Target, a DUF503 domain-containing protein from Dehalococcoides: MSLHAGILKLWLDLPENTSLKGKRQIIQPLIRQLQNRFNLSVAEAEEMDRWKTAVIGISCISNSAVVADQLLNKVLAFVTDGGFDVVIRDFQIEIMAV

Starting nanobody (VHH): EVQLVESGGGLVQPGGSLTLSCAASGFTFSRYLMAWYRQAPGKKRELVAFITTRGSTLYMDSVKGRFTISRDNAKNSVYLQMNSLRAEDTAVYYCAAKDISSSFTSWGQGTLVTVSS

Structure prediction before any mutation:
Amino acid sequence: MSLHAGILKLWLDLPENTSLKGKRQIIQPLIRQLQNRFNLSVAEAEEMDRWKTAVIGISCISNSAVVADQLLNKVLAFVTDGGFDVVIRDFQIEIMAV
Amino acid sequence: EVQLVESGGGLVQPGGSLTLSCAASGFTFSRYLMAWYRQAPGKKRELVAFITTRGSTLYMDSVKGRFTISRDNAKNSVYLQMNSLRAEDTAVYYCAAKDISSSFTSWGQGTLVTVSS
Repeated sequence: MSLHAGILKLWLDLPENTSLKGKRQIIQPLIRQLQNRFNLSVAEAEEMDRWKTAVIGISCISNSAVVADQLLNKVLAFVTDGGFDVVIRDFQIEIMAV
Repeated sequence: EVQLVESGGGLVQPGGSLTLSCAASGFTFSRYLMAWYRQAPGKKRELVAFITTRGSTLYMDSVKGRFTISRDNAKNSVYLQMNSLRAEDTAVYYCAAKDISSSFTSWGQGTLVTVSS
């Protein structure tokens, strides 16, 4: 197999946020930085009406399953260390041949 | 408020093993994402591994396959089993706790690991 898709699903808590507008002010910059820094497809989904939580989907394509996994791990480290007002509640990574 | 106390650091030869422990007190431990960071001399502190409240683990590439993070919520403790140690693993290792209900991170004092032949 020469092509792999990596999928990362993130469940984030936004502990200091008090509005849907505030959520966008936290999540939109996060999404933009992920896209700019890592060349990824990123989208928010699920729990869109919740103030204190967000679910982010992230995908990448690579010719190496190991490289795709390494990239998604770097994304997780960046989200944890990047100074965003979020905490990773949980995540799931799946690498699949396409 | 969480207070974190690391232990288990020391001098070890390359290829050796150490287990780091971090005892937490002062709050409900099960509500925290727990992490190990390390800082080598002259370097920025870097993430090594973390474990979520649900038990999902992440490891940096440089330690994957050699290090194992675990938690024991009954003992309010997180552990880092370090196997196949290399000279580049030499650093002060810090335990960190991130509360899922706030953005505040609590840090331990650090424990020194030296890998030297």

The site spans a target helix (Asp69 to Asp81), a strand (Val87 to Phe91) and nearby loops. Numbering is sequential along each chain. All structures and outcomes here are computed, and none has been confirmed by experiment. Each trial modifies the running best, initially the starting nanobody, and only improvements carry forward.

## Trial 1: S56Y and S102M

Together, S56Y and S102M seem to diminish predicted affinity. Binder Ser56 in CDR2 hydrogen-bonds to target Asp90 and rests against Phe91, while Ser102 in CDR3 only grazes the target. The variant cannot be placed reliably, and neither mutation can be blamed alone.

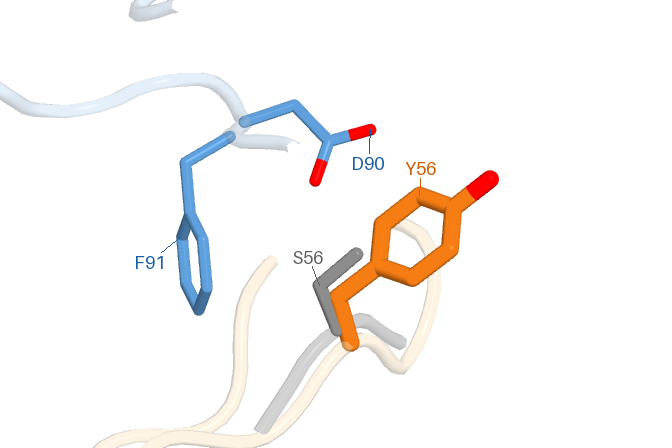
S56Y overlaid on the earlier pose, with the old side chain gray, the new one orange, and target Asp90 and Phe91 blue. The close-ups each come from a single predicted structure, whose polar contacts are dashed; the text follows the consensus of the predictions, so the two can differ.

## Trial 2: K98Q

Were the binder to take on K98Q, the expected result would be a loss of binding. Lys98 in CDR3 hydrogen-bonds to the backbone of target Thr80. The shorter, neutral glutamine may not keep that bond, though its pose is uncertain.

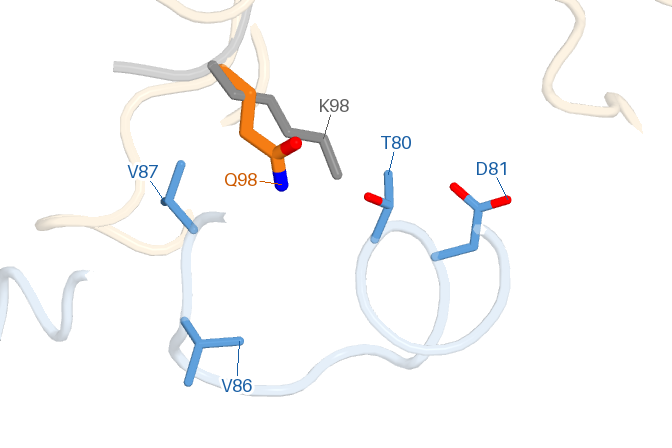
K98Q overlaid on the earlier pose, with target Thr80, Asp81, Val86 and Val87.

## Trial 3: T53W

After T53W, the binder is predicted to hold the target about as tightly as the running best does. Thr53 in CDR2 just brushes target Arg89, whereas tryptophan lies against it and hydrogen-bonds to its backbone. The extra contacts bring no evident benefit.

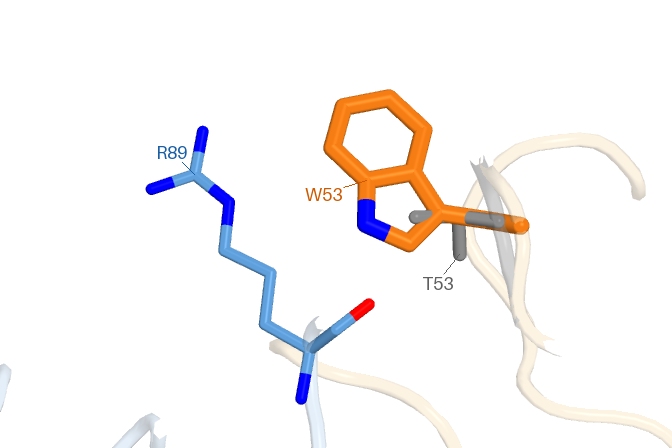
T53W beside target Arg89.

## Trial 4: S103G

The prediction for S103G is a neutral change. Ser103 in CDR3 hydrogen-bonds to target Glu16. The glycine variant has no dependable pose, but the result suggests that the serine side chain is dispensable.

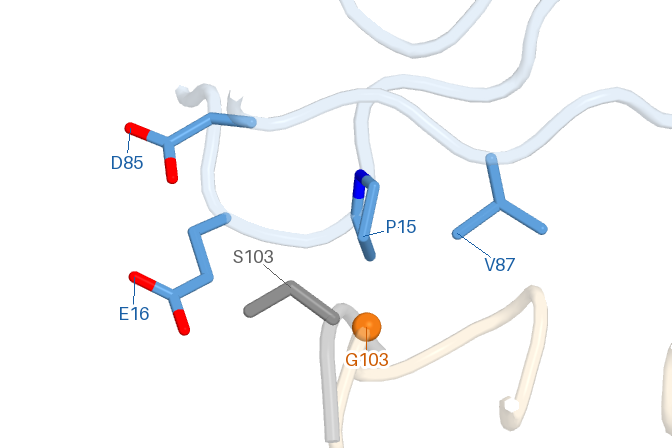
S103G with target Pro15, Glu16, Asp85 and Val87.

## Trial 5: S56N

S56N appears to lower computed affinity. Asparagine is polar too, but may be too large for the place where the binder's serine meets target Asp90 and Phe91. Its own contacts are unresolved.

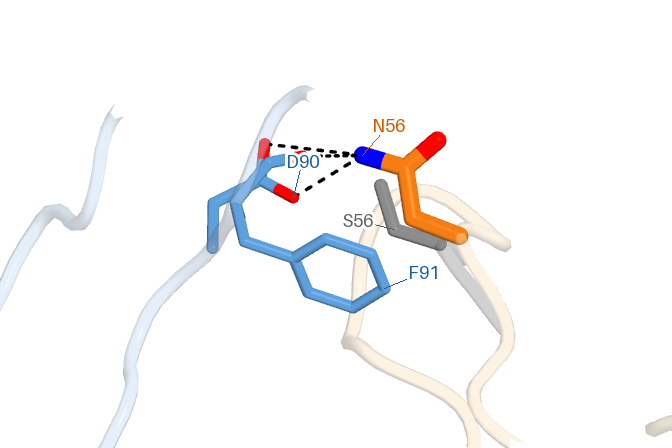
S56N with target Asp90 and Phe91.

## Trial 6: T57I

Giving the binder T57I would bring a large improvement in predicted binding, and it carries forward. Either side chain at this CDR2 position only skims target Phe91, but neighboring binder Ser56 gains a hydrogen bond to the Phe91 backbone. The benefit may therefore be indirect, with isoleucine settling CDR2 against the strand.

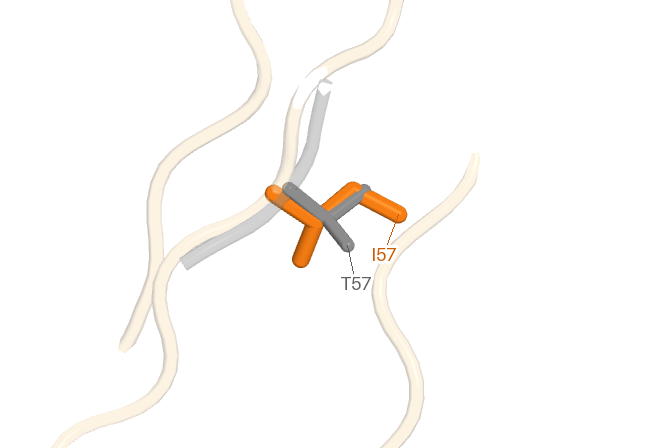
T57I, with no target residue near enough to show.

## Trial 7: L58I

After L58I, the modelled binder holds on more loosely than the running best. Leu58 in CDR2 sits against target Asn73 and Leu76, while isoleucine meets Ala77 and Thr80 in a different binding pose. Branching nearer the backbone may fit this helix surface poorly.

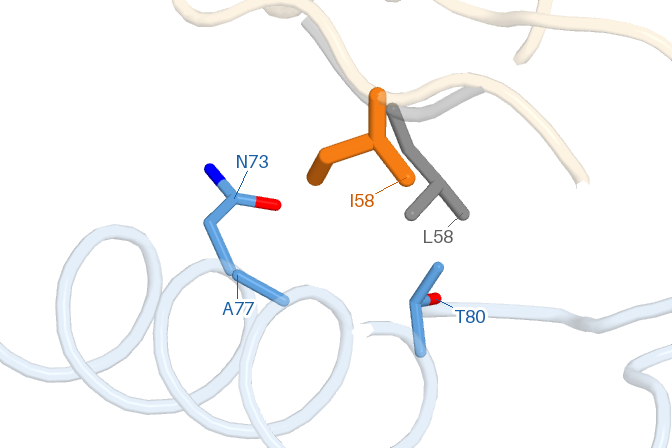
L58I with target Asn73, Ala77 and Thr80, the old binder overlaid on the new pose.

## Trial 8: L58N

In sum, L58N is a predicted setback. Asparagine keeps contact with target Leu76 and hydrogen-bonds to both the side chain and backbone of Asn73, but binder Met60 loses target Ala77. The new bonds may not repay the cost of burying a polar group and giving up nonpolar contact.

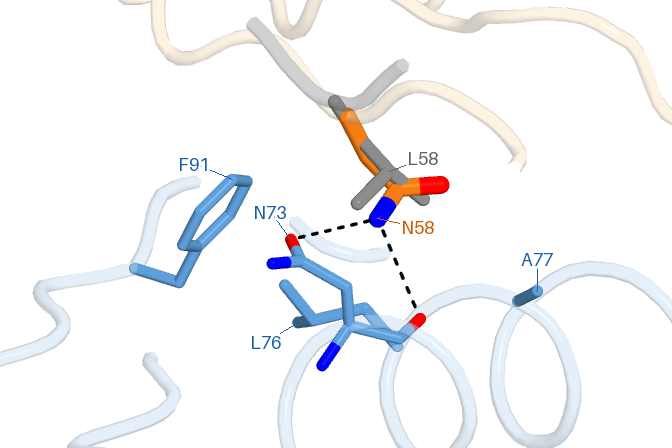
L58N with target Asn73, Leu76, Ala77 and Phe91.

## Trial 9: L58Y and S103K

L58Y with S103K seems to enhance predicted affinity, and both join the running best. Tyrosine keeps leucine's contacts with target Asn73 and Leu76 and adds Ala77. Lysine lies against target Glu16, which the serine by now only grazes. In the binder's framework, Leu47 gains target Thr80 while Met60 loses Ala77. Broader coverage may explain the gain, but neither mutation is tested alone.

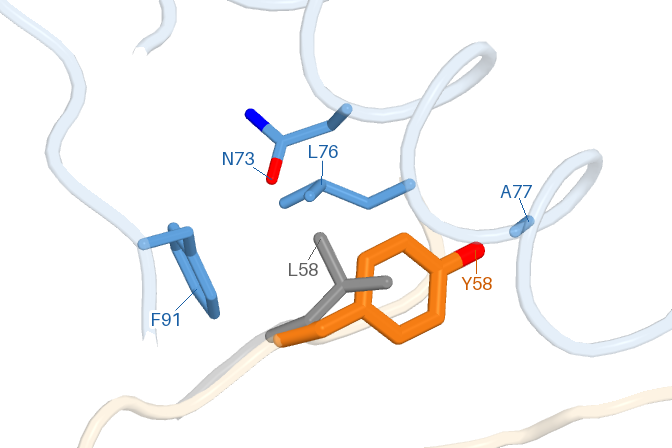
L58Y with target Asn73, Leu76, Ala77 and Phe91.

## Trial 10: T52I

Were the binder to adopt T52I, the computed result would be a large loss of binding. Thr52 in CDR2 hydrogen-bonds to the backbone of target Arg89 and touches Arg89 and Phe91. Isoleucine contacts Asp90 instead, and binder Leu33 in CDR1 loses target Ile88. Removing the hydroxyl while adding bulk probably spoils a close fit along the strand.

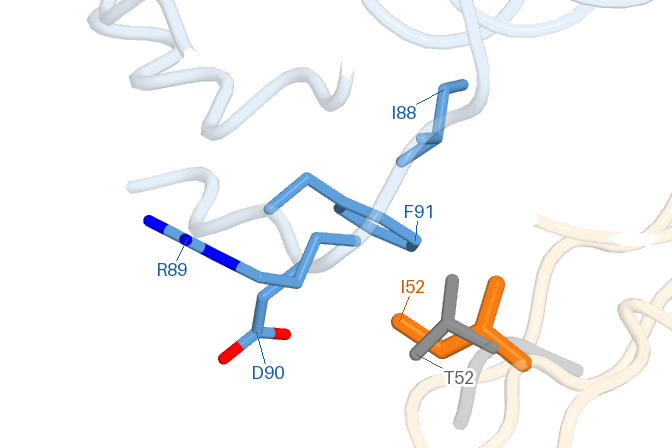
T52I with target Ile88, Arg89, Asp90 and Phe91.

## Trial 11: S56G and Y58A

After S56G and Y58A, the binder is expected to hold on far more loosely than the running best. The pair removes the hydroxyl beside target Asp90 and the ring covering Asn73, Leu76 and Ala77. Strand and helix contacts may both suffer, but the pose is uncertain and the effects cannot be separated.

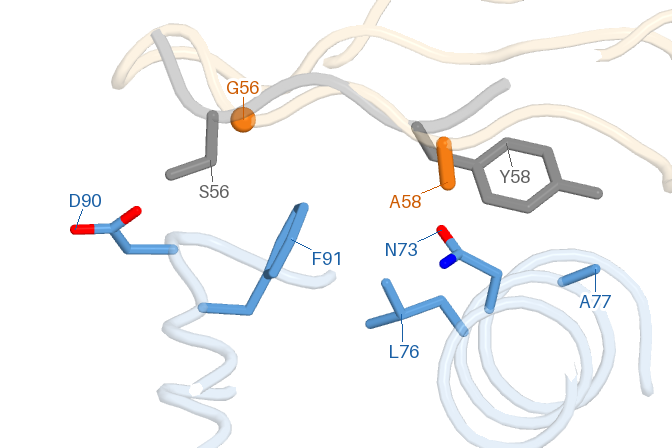
S56G and Y58A with target Asn73, Leu76, Ala77, Asp90 and Phe91.

## Trial 12: I100S

I100S comes out as a neutral change in predicted binding. Ile100 in CDR3 leans on target Val87, whereas serine only brushes Pro15. That hydrophobic contact apparently contributes little.

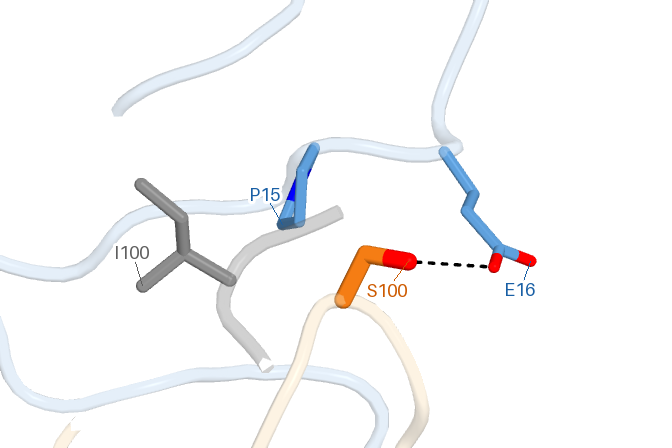
I100S with target Pro15 and Glu16, the old binder overlaid on the new pose.

## Trial 13: S56T

S56T seems to reduce modelled affinity. Threonine keeps the hydrogen bond to target Asp90 and still touches Phe91, but loses the bond to its backbone. Binder Thr52 also loses contact with Phe91. One extra methyl group may be enough to crowd this spot.

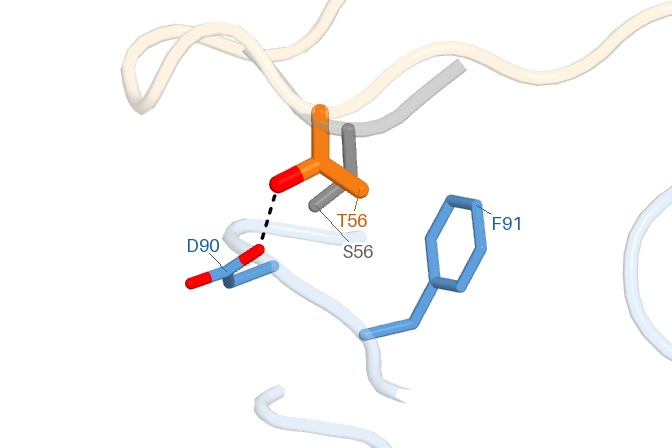
S56T with target Asp90 and Phe91.

## Trial 14: D99S

Taking on D99S would improve predicted binding, so the mutation is kept. Asp99 in CDR3 makes glancing contact with target Val87, as serine does with Pro15 and Val87. Elsewhere, binder Thr52 gains target Ile88. Shedding a negative charge may help near this acidic part of the target, but the direct contacts do not explain the result.

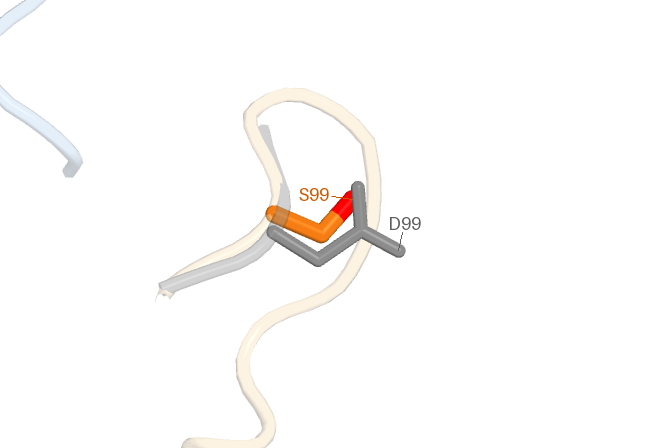
D99S, with no target residue in drawing range.

## Trial 15: T52V

After T52V, the binder's predicted hold is looser than that of the running best. Valine resembles threonine in shape and contacts target Ile88, Arg89 and Phe91, while binder Asp61 gains target Gln70. The hydrogen bond to the Arg89 backbone disappears, however. Together with T52I, this suggests that the hydroxyl matters more than added packing.

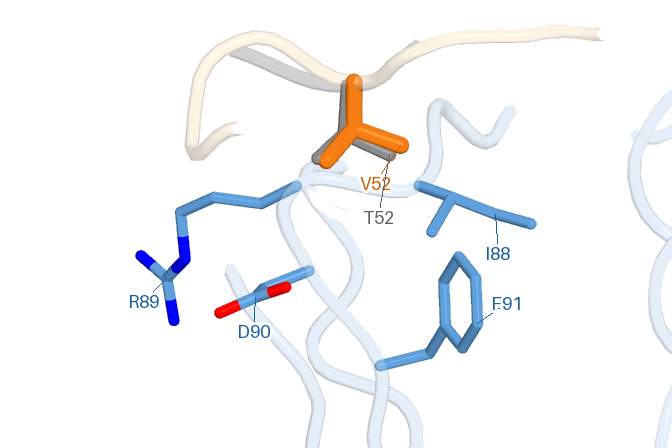
T52V with target Ile88, Arg89, Asp90 and Phe91.

## Trial 16: F50Y and S101A

The computed outcome for F50Y with S101A is a large setback. Phe50 in CDR2 nestles among target Leu76, Thr80 and Phe91, while Ser101 in CDR3 hardly reaches Pro15 and Glu16. A hydroxyl could be costly in the largely nonpolar patch around Phe50, but with two mutations and no reliable pose, the cause stays open.

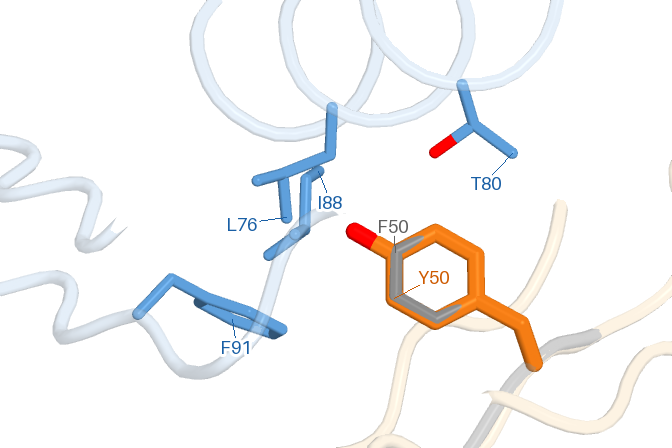
F50Y overlaid on the earlier pose, with target Leu76, Thr80, Ile88 and Phe91.

## Trial 17: F104G

F104G appears to raise predicted affinity and is retained. Neither residue at this CDR3 position touches the target consistently, but adjacent binder Lys103 gains a salt bridge with target Asp85. Glycine's flexibility may let the loop bring those charges together.

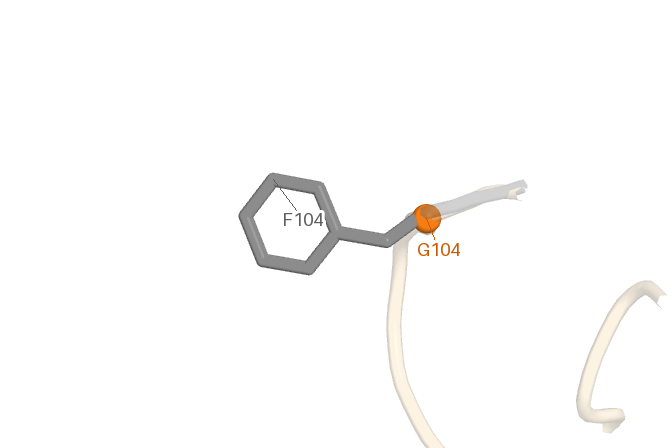
F104G, with no target residue close enough to appear.

## The overall best design

The top-ranked variant carries T57I, L58Y, D99S, S103K and F104G. It is predicted to bind far better than the start, with a confidently modelled interface.

Its sequence: EVQLVESGGGLVQPGGSLTLSCAASGFTFSRYLMAWYRQAPGKKRELVAFITTRGSIYYMDSVKGRFTISRDNAKNSVYLQMNSLRAEDTAVYYCAAKSISSKGTSWGQGTLVTVSS

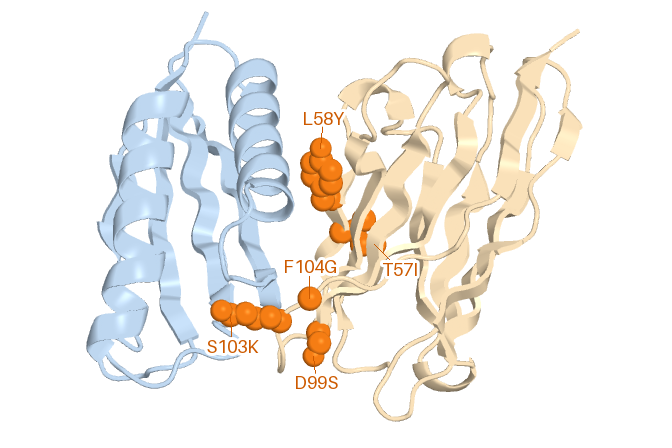
The final complex, with the target pale blue, the binder pale orange and side chains that differ from the start as orange spheres.

## What this target wants

Along the target strand, the predictions favor small hydroxyl side chains in CDR2. Binder Thr52 bonds to the backbone of target Arg89, and binder Ser56 to Asp90 and the Phe91 backbone. Isoleucine at binder position 57 gives a large gain, apparently by supporting this arrangement.

Against the helix, the favored design uses aromatic rings, with binder Phe50 on target Thr80 and nearby Phe91, and binder Tyr58 on Asn73, Leu76 and Ala77. Binder Lys98 is worth keeping for its reach to the Thr80 backbone. Framework Tyr37 and Lys64 pair with target Asp81 and Asp69, respectively, though neither is tested. In CDR3, the predictions favor serine at 99 and glycine at 104, with Lys103 meeting target Glu16 and Asp85.

In the binder, they disfavor nonpolar replacements at 52, larger side chains at 56, isoleucine or asparagine at 58, and glutamine at 98. The pairs S56G with Y58A and F50Y with S101A are also best avoided. Added contacts alone, as with T53W, do not ensure better predicted binding.